# Fitting a nanobody to the helical face of a RelE/StbE toxin

A helical surface that mixes leucines with glutamine, serine and charged residues poses a double problem: a binder must cover the hydrocarbon without stranding polar groups away from water. Here that surface belonged to a type II toxin-antitoxin mRNA interferase toxin of the RelE/StbE family from Candidatus Collierbacteria, and the binder was a 124-residue nanobody.

Target sequence: MEIEYPKRFLKAVRNLPLSEQLLLSQKIEIFKNNPQDPKLKTHQLTGKLKHIHSFSLTHSKRVLFVINDSKYIFIAVGSHDQVYR

Starting nanobody: QVQLQESGGGLEQAGDSLRLSCAASGLTVSKNALGWFRQAPGKEREFVAYIIGNIGFTYYTNSVKGRFTISRDNAKNTVYLQMNSLKPEDTAVYYCARARPGYSDNPNELFDYWGQGTQVTVSS

Backbone model:
């Protein structure tokens, strides 16, 4: 499985509290094993954003990603308001 | 079974360098976050540095930034702390720890499963 972390995404991760950076690291290993693991609560967005998928980081924050040519590209992380702006 | 074994401590003079090693078994350092902590006599254990293996992040407490470097060797499954420009205030027992599985918003609970520690003593 190939996952890309664009610089913009990594900058957003750096701005998270350490606890959330550590949790993200754990969820990335779960994601590598199975992107549909129940712990991730992965779902596809709707409407204009139907190309974007989401998995849970905390119950108030999520990671957005897209799938392009068999690559997973992590594009955003944050609260609902932060990631949909 | 997870095991972390620190080594490389010793007695140094101020300005000297020393490299600590944390050999891991039962976990893969490239898939985990590991950190170095230290505890001076009569003080609480304090954070020094961490490395988050799968996203490649490192972080340092302000008092060691620019002097200490955390790194890893995936083939040896080992994390290092290179300590340059040592100061007497760096005297402490240094512990390696892994990031606690699961989630906690309590900073005191972010790392668990500590090694035995290795003594670093820096004389003026």
């Amino acid at each position: 499985m190939e996952i890309e972390y664009p610089k913009r995404f990594l900058k957003a991760v750096r701005n998270l509290p350490l606890s959330e950076q550590l949790l993200l690291s754990q969820k990335i290993e779960i994601f590598k094993n199975n992107p549909q693991d129940p712990k991730l609560k992965t779902h596809q967005l709707t409407g204009k954003l139907k190309h974007i998928h989401s998995f849970s980081l905390t119950h108030s924050k999520r990671v957005l990603f897209v799938i392009n040519d068999s690559k997973y590209i992590f594009i955003a992380v944050g609260s609902h308001d932060q990631v949909y702006r | 079974q997870v095991q972390l074994q620190e080594s490389g401590g010793g007695l140094e003079q101020a300005g000297d360098s020393l490299r600590l090693s944390c050999a891991a078994s039962g976990l893969t350092v490239s898939k985990n976050a590991l950190g170095w902590f230290r505890q001076a006599p009569g003080k609480e254990r304090e954070f020094v540095a961490y490395i988050i293996g799968n996203i490649g992040f490192t972080y340092y407490t302000n008092s060691v930034k620019g002097r200490f470097t955390i790194s890893r060797d995936n083939a040896k499954n080992t994390v290092y702390l290179q300590m340059n420009s040592l100061k007497p205030e760096d005297t402490a027992v240094y512990y390696c720890a892994r990031a606690r599985p699961g989630y906690s918003d309590n900073p005191n609970e972010l790392f668990d499963y500590w090694g035995q520690g290795t003594q670093v003593t820096v004389s003026s």

All structures were modelled, and every verdict on binding was predicted from those models rather than measured. Numbering is sequential along each chain and follows no antibody scheme. Each nanobody mutant was compared with its parent sequence, the best design up to that point.

## The CDR2 and CDR3 contact patches

The first mutant combined F57->Y, R100->N and L110->F. F57 had rested against target L10, V13, R14 and Q21, the R100 backbone had hydrogen-bonded to target Q26, and L110 had covered target L18, S19 and L22. After these mutations, the nanobody was predicted to bind far more loosely. No reliable complex emerged, and no single mutation could be blamed.

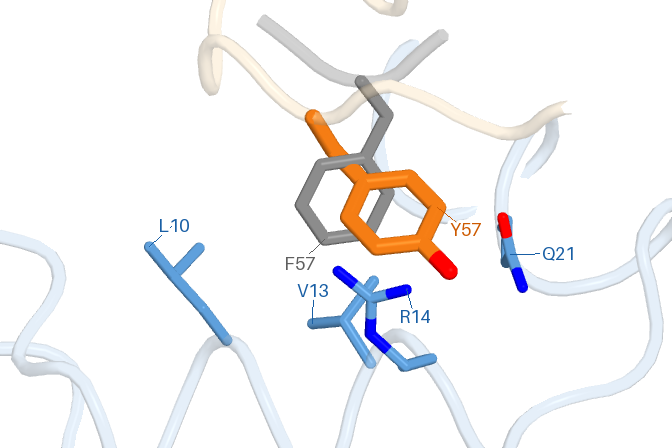
F57->Y beside target L10, V13, R14 and Q21, with the old side chain gray, the new one orange and target residues blue. These views use one predicted model apiece and draw its polar contacts as dashes; the text counts only contacts that most of the models share.

Next came I55->V, T58->R and G102->H. I55 had touched target Y5, while the backbones of T58 and G102 had hydrogen-bonded to target R14 and Q26, respectively. The computed result was much weaker binding. The nanobody's placement was too uncertain to reveal why.

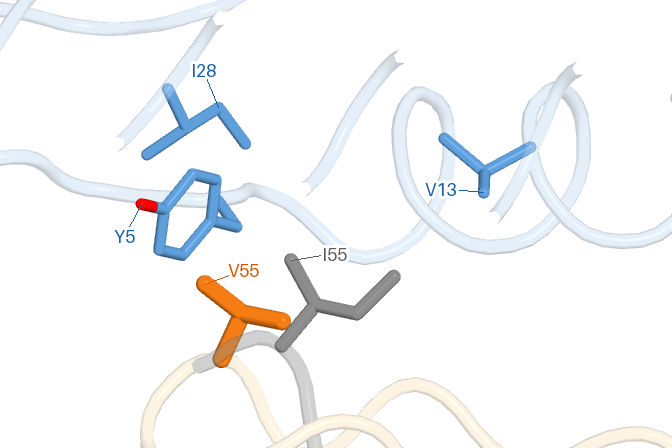
I55->V beside target Y5, V13 and I28.

S104->Q lengthened a CDR3 residue that only grazed target S19. Against the target, this mutant was predicted to perform far worse than the parent sequence. It gave no dependable bound structure, and so faint an original contact did not explain the loss.

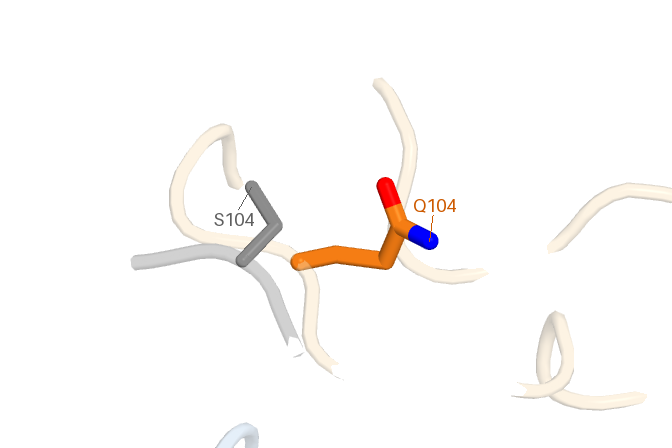
S104->Q, with no target residue near enough to draw.

F57->I was paired with P101->T. F57 had lain against target L10, V13, R14 and Q21, and P101 had brushed target Q26. Predicted affinity improved, and this mutant became the parent sequence. I57 kept all those neighbours except Q21, T101 remained marginal, and binder I55 gained contact with target I28. A compact aliphatic group may have suited the patch better than a ring, although neither mutation was tested alone.

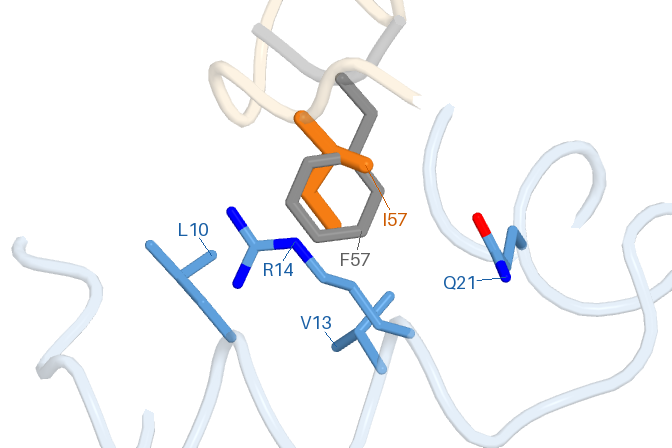
F57->I beside target L10, V13, R14 and Q21.

D105->N removed a negative charge from a CDR3 residue that scarcely reached target S19. After this mutation, the nanobody was expected to bind as before, and the parent sequence was kept. N105 was equally peripheral, suggesting that the charge mattered little.

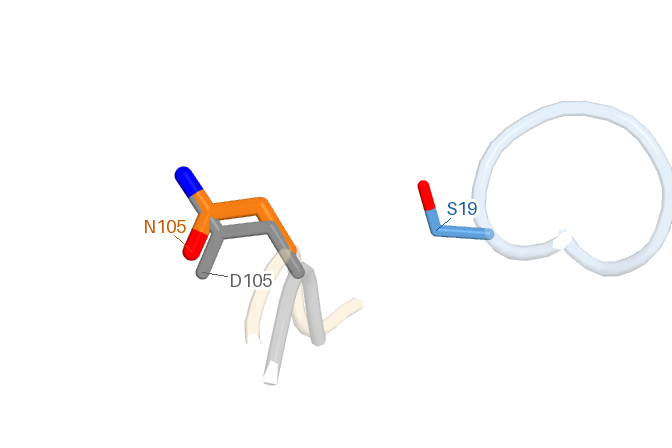
D105->N beside target S19.

## CDR2 and its neighbours along the helices

I57->Y placed a phenol where isoleucine had met target L10, V13 and R14. Computed binding was much weaker. Y57 gained a hydrogen bond to target Q21 but lost target L10, while packing on target S25 passed from binder N54 to I52. The new bond apparently could not repay the disturbed packing.

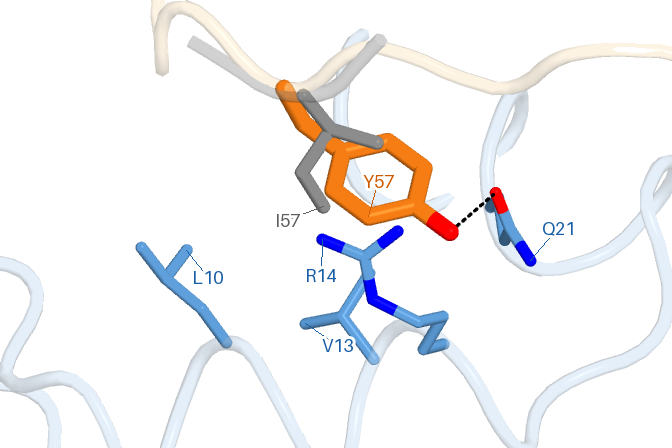
I57->Y beside target L10, V13, R14 and Q21.

I52->D introduced a carboxylate where isoleucine had leaned on target Q21 and L22. This mutant was predicted to perform far worse than the parent sequence. No trustworthy complex was obtained, but stripping water from a charge beside a leucine would plausibly be costly.

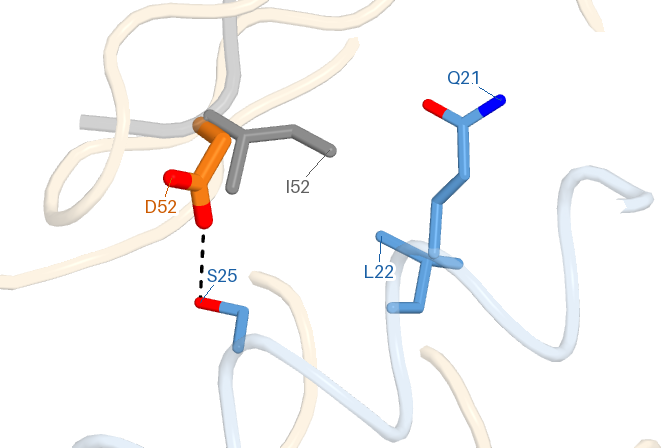
I52->D beside target Q21, L22 and S25.

K31->Y in CDR1 accompanied Y50->H in CDR2. K31 had lain against target E29, while Y50 had touched target L18 and hydrogen-bonded to target Q21. Predicted affinity fell sharply, and the binding geometry was unresolved. Losing a positive charge near glutamate or shrinking the ring at position 50 could each have contributed.

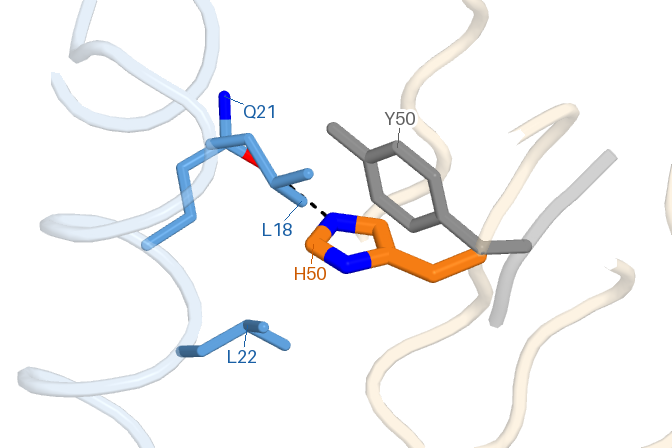
Y50->H beside target L18, Q21 and L22.

Y50->F removed the hydroxyl from that same tyrosine, and G102->S replaced the glycine whose backbone bonded to target Q26. After both mutations, the nanobody was predicted to bind more loosely. F50 met target L18 and L22, and S102 only skimmed target Q26. Both original hydrogen bonds disappeared, as did binder I55's contact with target I28 and binder L110's with target L18. These losses seemingly outweighed a new bond from binder Y59 to target Q21.

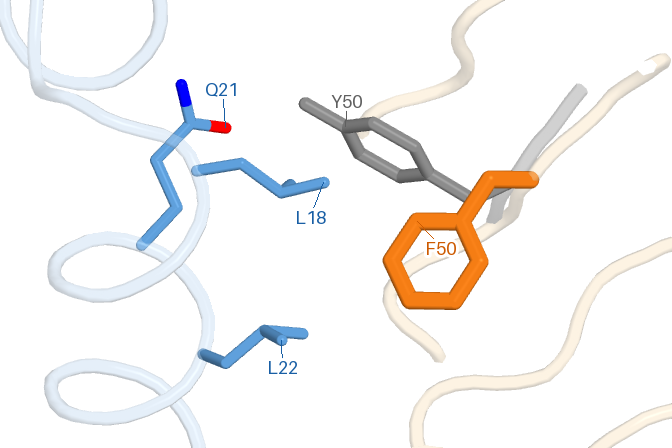
Y50->F beside target L18, Q21 and L22.

Another mutant carried I55->Y, G102->N and S104->L. I55 had nestled against target L24 and I28, G102 had bonded to target Q26, and S104 had grazed target S19. The calculation gave weaker binding. Y55 spread across target Y5, V13, L24, S25 and I28 and bonded to the target Q21 backbone, while L104 reached target L23. N102, however, lost glycine's hydrogen bond, a possible cost that the broader contact did not offset.

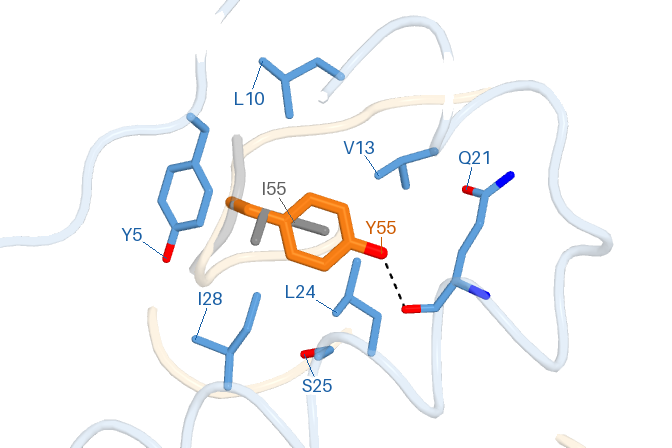
I55->Y among target Y5, L10, V13, Q21, L24, S25 and I28.

I55->Y, at the contact with target L24 and I28, was also combined with A33->E, at a CDR1 alanine just within reach of target L22. In the prediction, this mutant fared far worse than the parent sequence. It had no credible docking geometry. A charge near leucine may have hurt, but the tyrosine could not be cleared of blame.

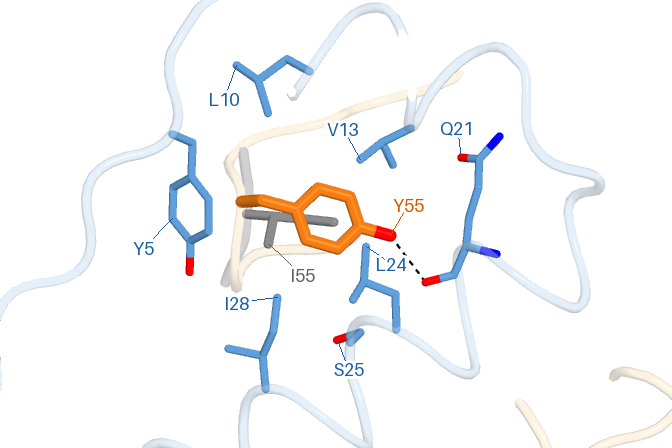
I55->Y with target Y5, L10, V13, Q21, L24, S25 and I28.

N54->Y replaced an asparagine that hydrogen-bonded to target S25 and E29 and, through its own backbone, to target Y5. Modelled affinity was greatly diminished. Y54 lay against target I28, E29 and K32 without those bonds, while binder K31 and I55 lost target E29 and I28, respectively. The large ring probably could not reproduce the geometry of a small amide that both donates and accepts hydrogen bonds.

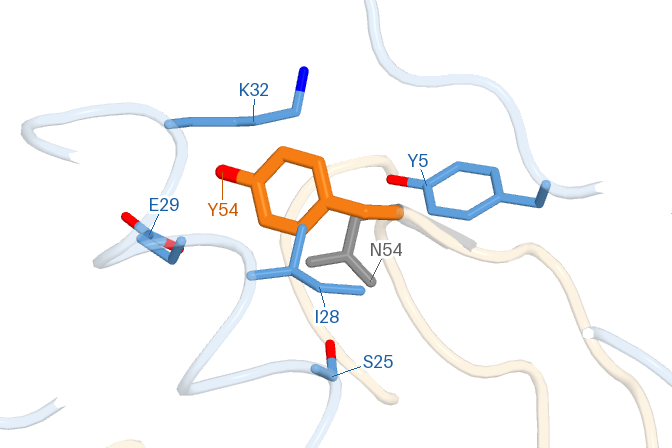
N54->Y beside target Y5, S25, I28, E29 and K32.

## The CDR2 turn and the CDR3 rim

G53->A, T101->P and D105->N came together. G53 had no persistent target contact, while T101 and D105 brushed target Q26 and S19, respectively. After these mutations, the nanobody was predicted to bind more tightly, and it became the parent sequence, with the original proline restored. The essentially unchanged contacts did not explain the gain. Alanine and proline may have stiffened their loops, but neither was tested alone.

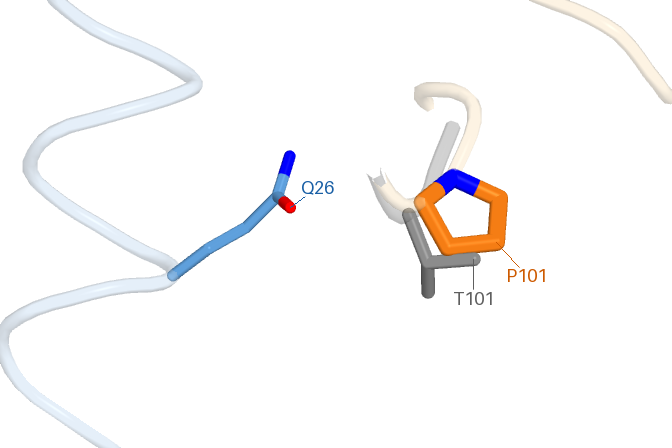
T101->P beside target Q26.

N54->L and G56->A altered the CDR2 turn, where N54 had bonded to target Y5, S25 and E29 and G56 had skimmed target R14. Computed binding was far weaker. L54 touched target S25 and E29 without hydrogen bonds, A56 stayed peripheral, and binder K31 and I55 again lost target E29 and I28. As with tyrosine, the missing polar network was the likely cause, although A56 may have contributed.

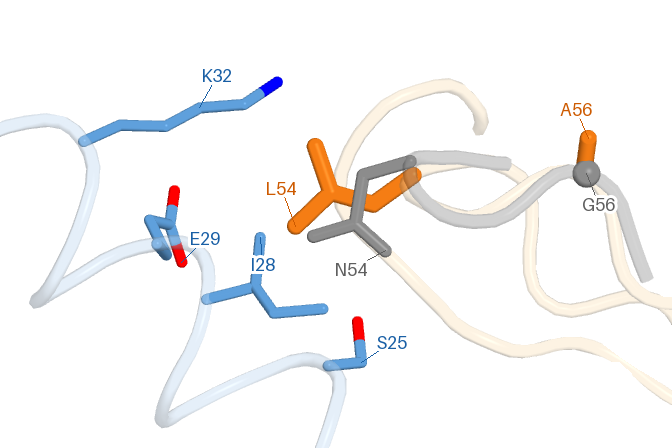
N54->L and G56->A with target S25, I28, E29 and K32.

A99->G removed a CDR3 methyl group at a contact with target L22. This mutant was predicted to outperform the parent sequence and replaced it. G99 hardly reached that leucine, but binder P101 now settled against target L23 and Q26. Meanwhile, binder I52 lost target L22, binder Y103 lost target S19, and binder G102 lost its bond to target Q26. Glycine's small size or flexibility perhaps let the loop reseat around the proline.

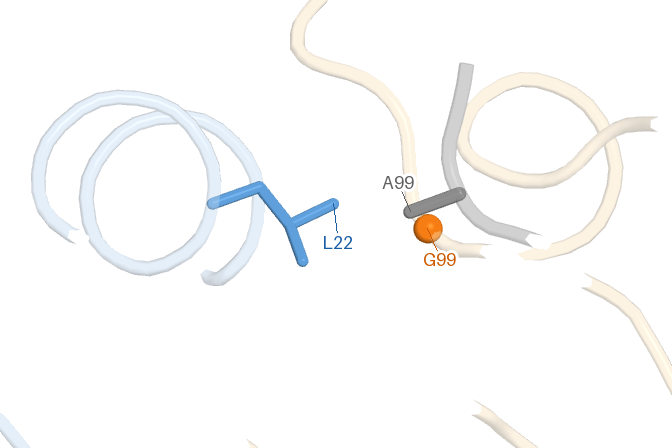
A99->G beside target L22.

## The hydrophobic contacts and the periphery

Y50->I was combined with I55->V. Y50 had touched target L18 and bonded to target Q21, while I55 had covered target L24, S25 and I28. Predicted affinity dropped steeply. I50 merely grazed target L22, and V55 shifted to target Y5 and L10. The binder's A53 backbone gained a bond to target S25, but binder N54 lost its bond to target Y5. The shorter side chains probably left CDR2 less well seated.

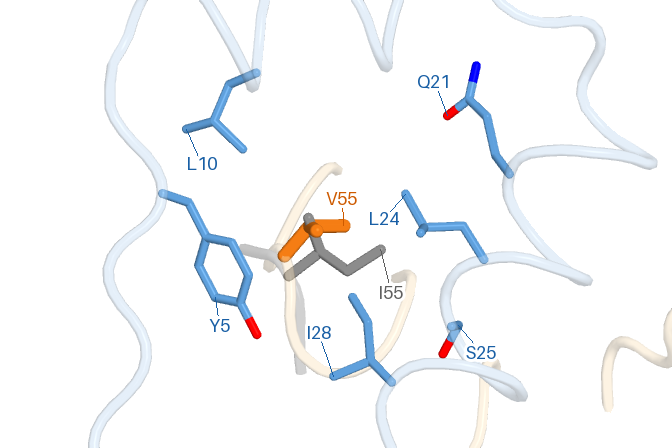
I55->V among target Y5, L10, Q21, L24, S25 and I28.

I57->Y was next joined by R100->L. I57 had covered target L10, V13 and R14, and R100 now only brushed target L22. After these mutations, the nanobody was expected to bind more loosely. L100 remained marginal, Y57 again exchanged target L10 for Q21, and binder N54 and I55 lost some contacts. This was consistent with tyrosine fitting the patch poorly.

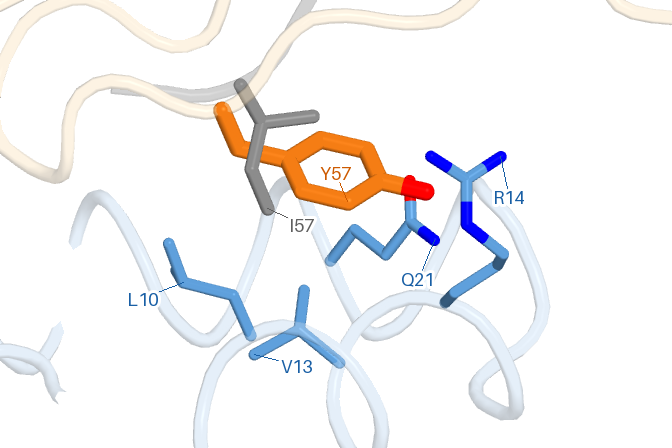
I57->Y with target L10, V13, R14 and Q21.

N106->D added a negative charge at a CDR3 position without lasting target contact. Computed binding was essentially unaltered, and the mutation was not carried forward. D106 also stayed clear of the target, which probably explained the tolerance.

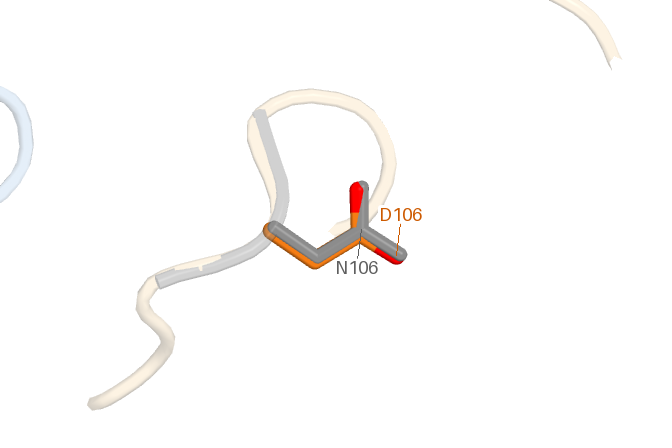
N106->D, with no target residue near enough to draw.

## The interface as a whole

The best design was the A99->G mutant, which also carried G53->A, F57->I and D105->N. Its interface was modelled with confidence, and its predicted binding was far better than that of the starting nanobody.

Final sequence: QVQLQESGGGLEQAGDSLRLSCAASGLTVSKNALGWFRQAPGKEREFVAYIIANIGITYYTNSVKGRFTISRDNAKNTVYLQMNSLKPEDTAVYYCARGRPGYSNNPNELFDYWGQGTQVTVSS

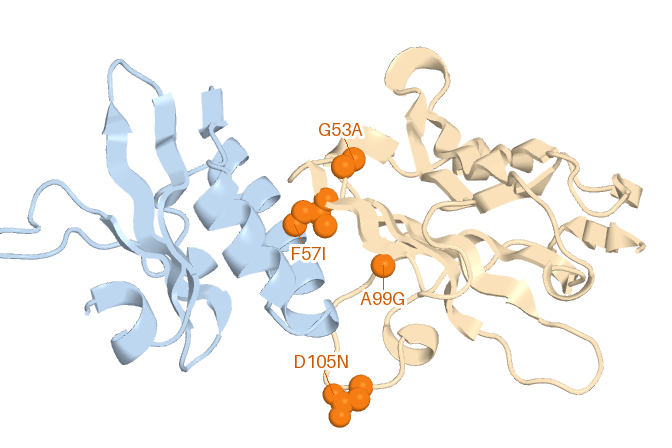
The final complex, with the target pale blue, the binder pale orange and side chains that differ from the start as orange spheres.

The predictions favored a polar anchor surrounded by moderately sized hydrophobic groups. In CDR2, this meant the small amide residue N54 bonding to target Y5, S25 and E29, with I52 against target Q21, I55 against target L24, S25 and I28, and I57 against target L10, V13 and R14. Binder Y50 supplied a ring for target L18 and a hydroxyl for target Q21, while binder K31 placed a positive charge near target E29. In CDR3, the preferred arrangement had glycine at 99, P101 against target L22, L23 and Q26, and L110 against target L18 and S19.

Single mutations argued against tyrosine at binder positions 54 and 57, aspartate at 52 and glutamine at 104. Combined mutations argued, less directly, against replacing binder Y50 or I55. Charge changes were tolerated at peripheral binder positions 105 and 106, but within the interface the predictions favored preserving the CDR2 hydrogen bonds and aliphatic fit over adding bulk.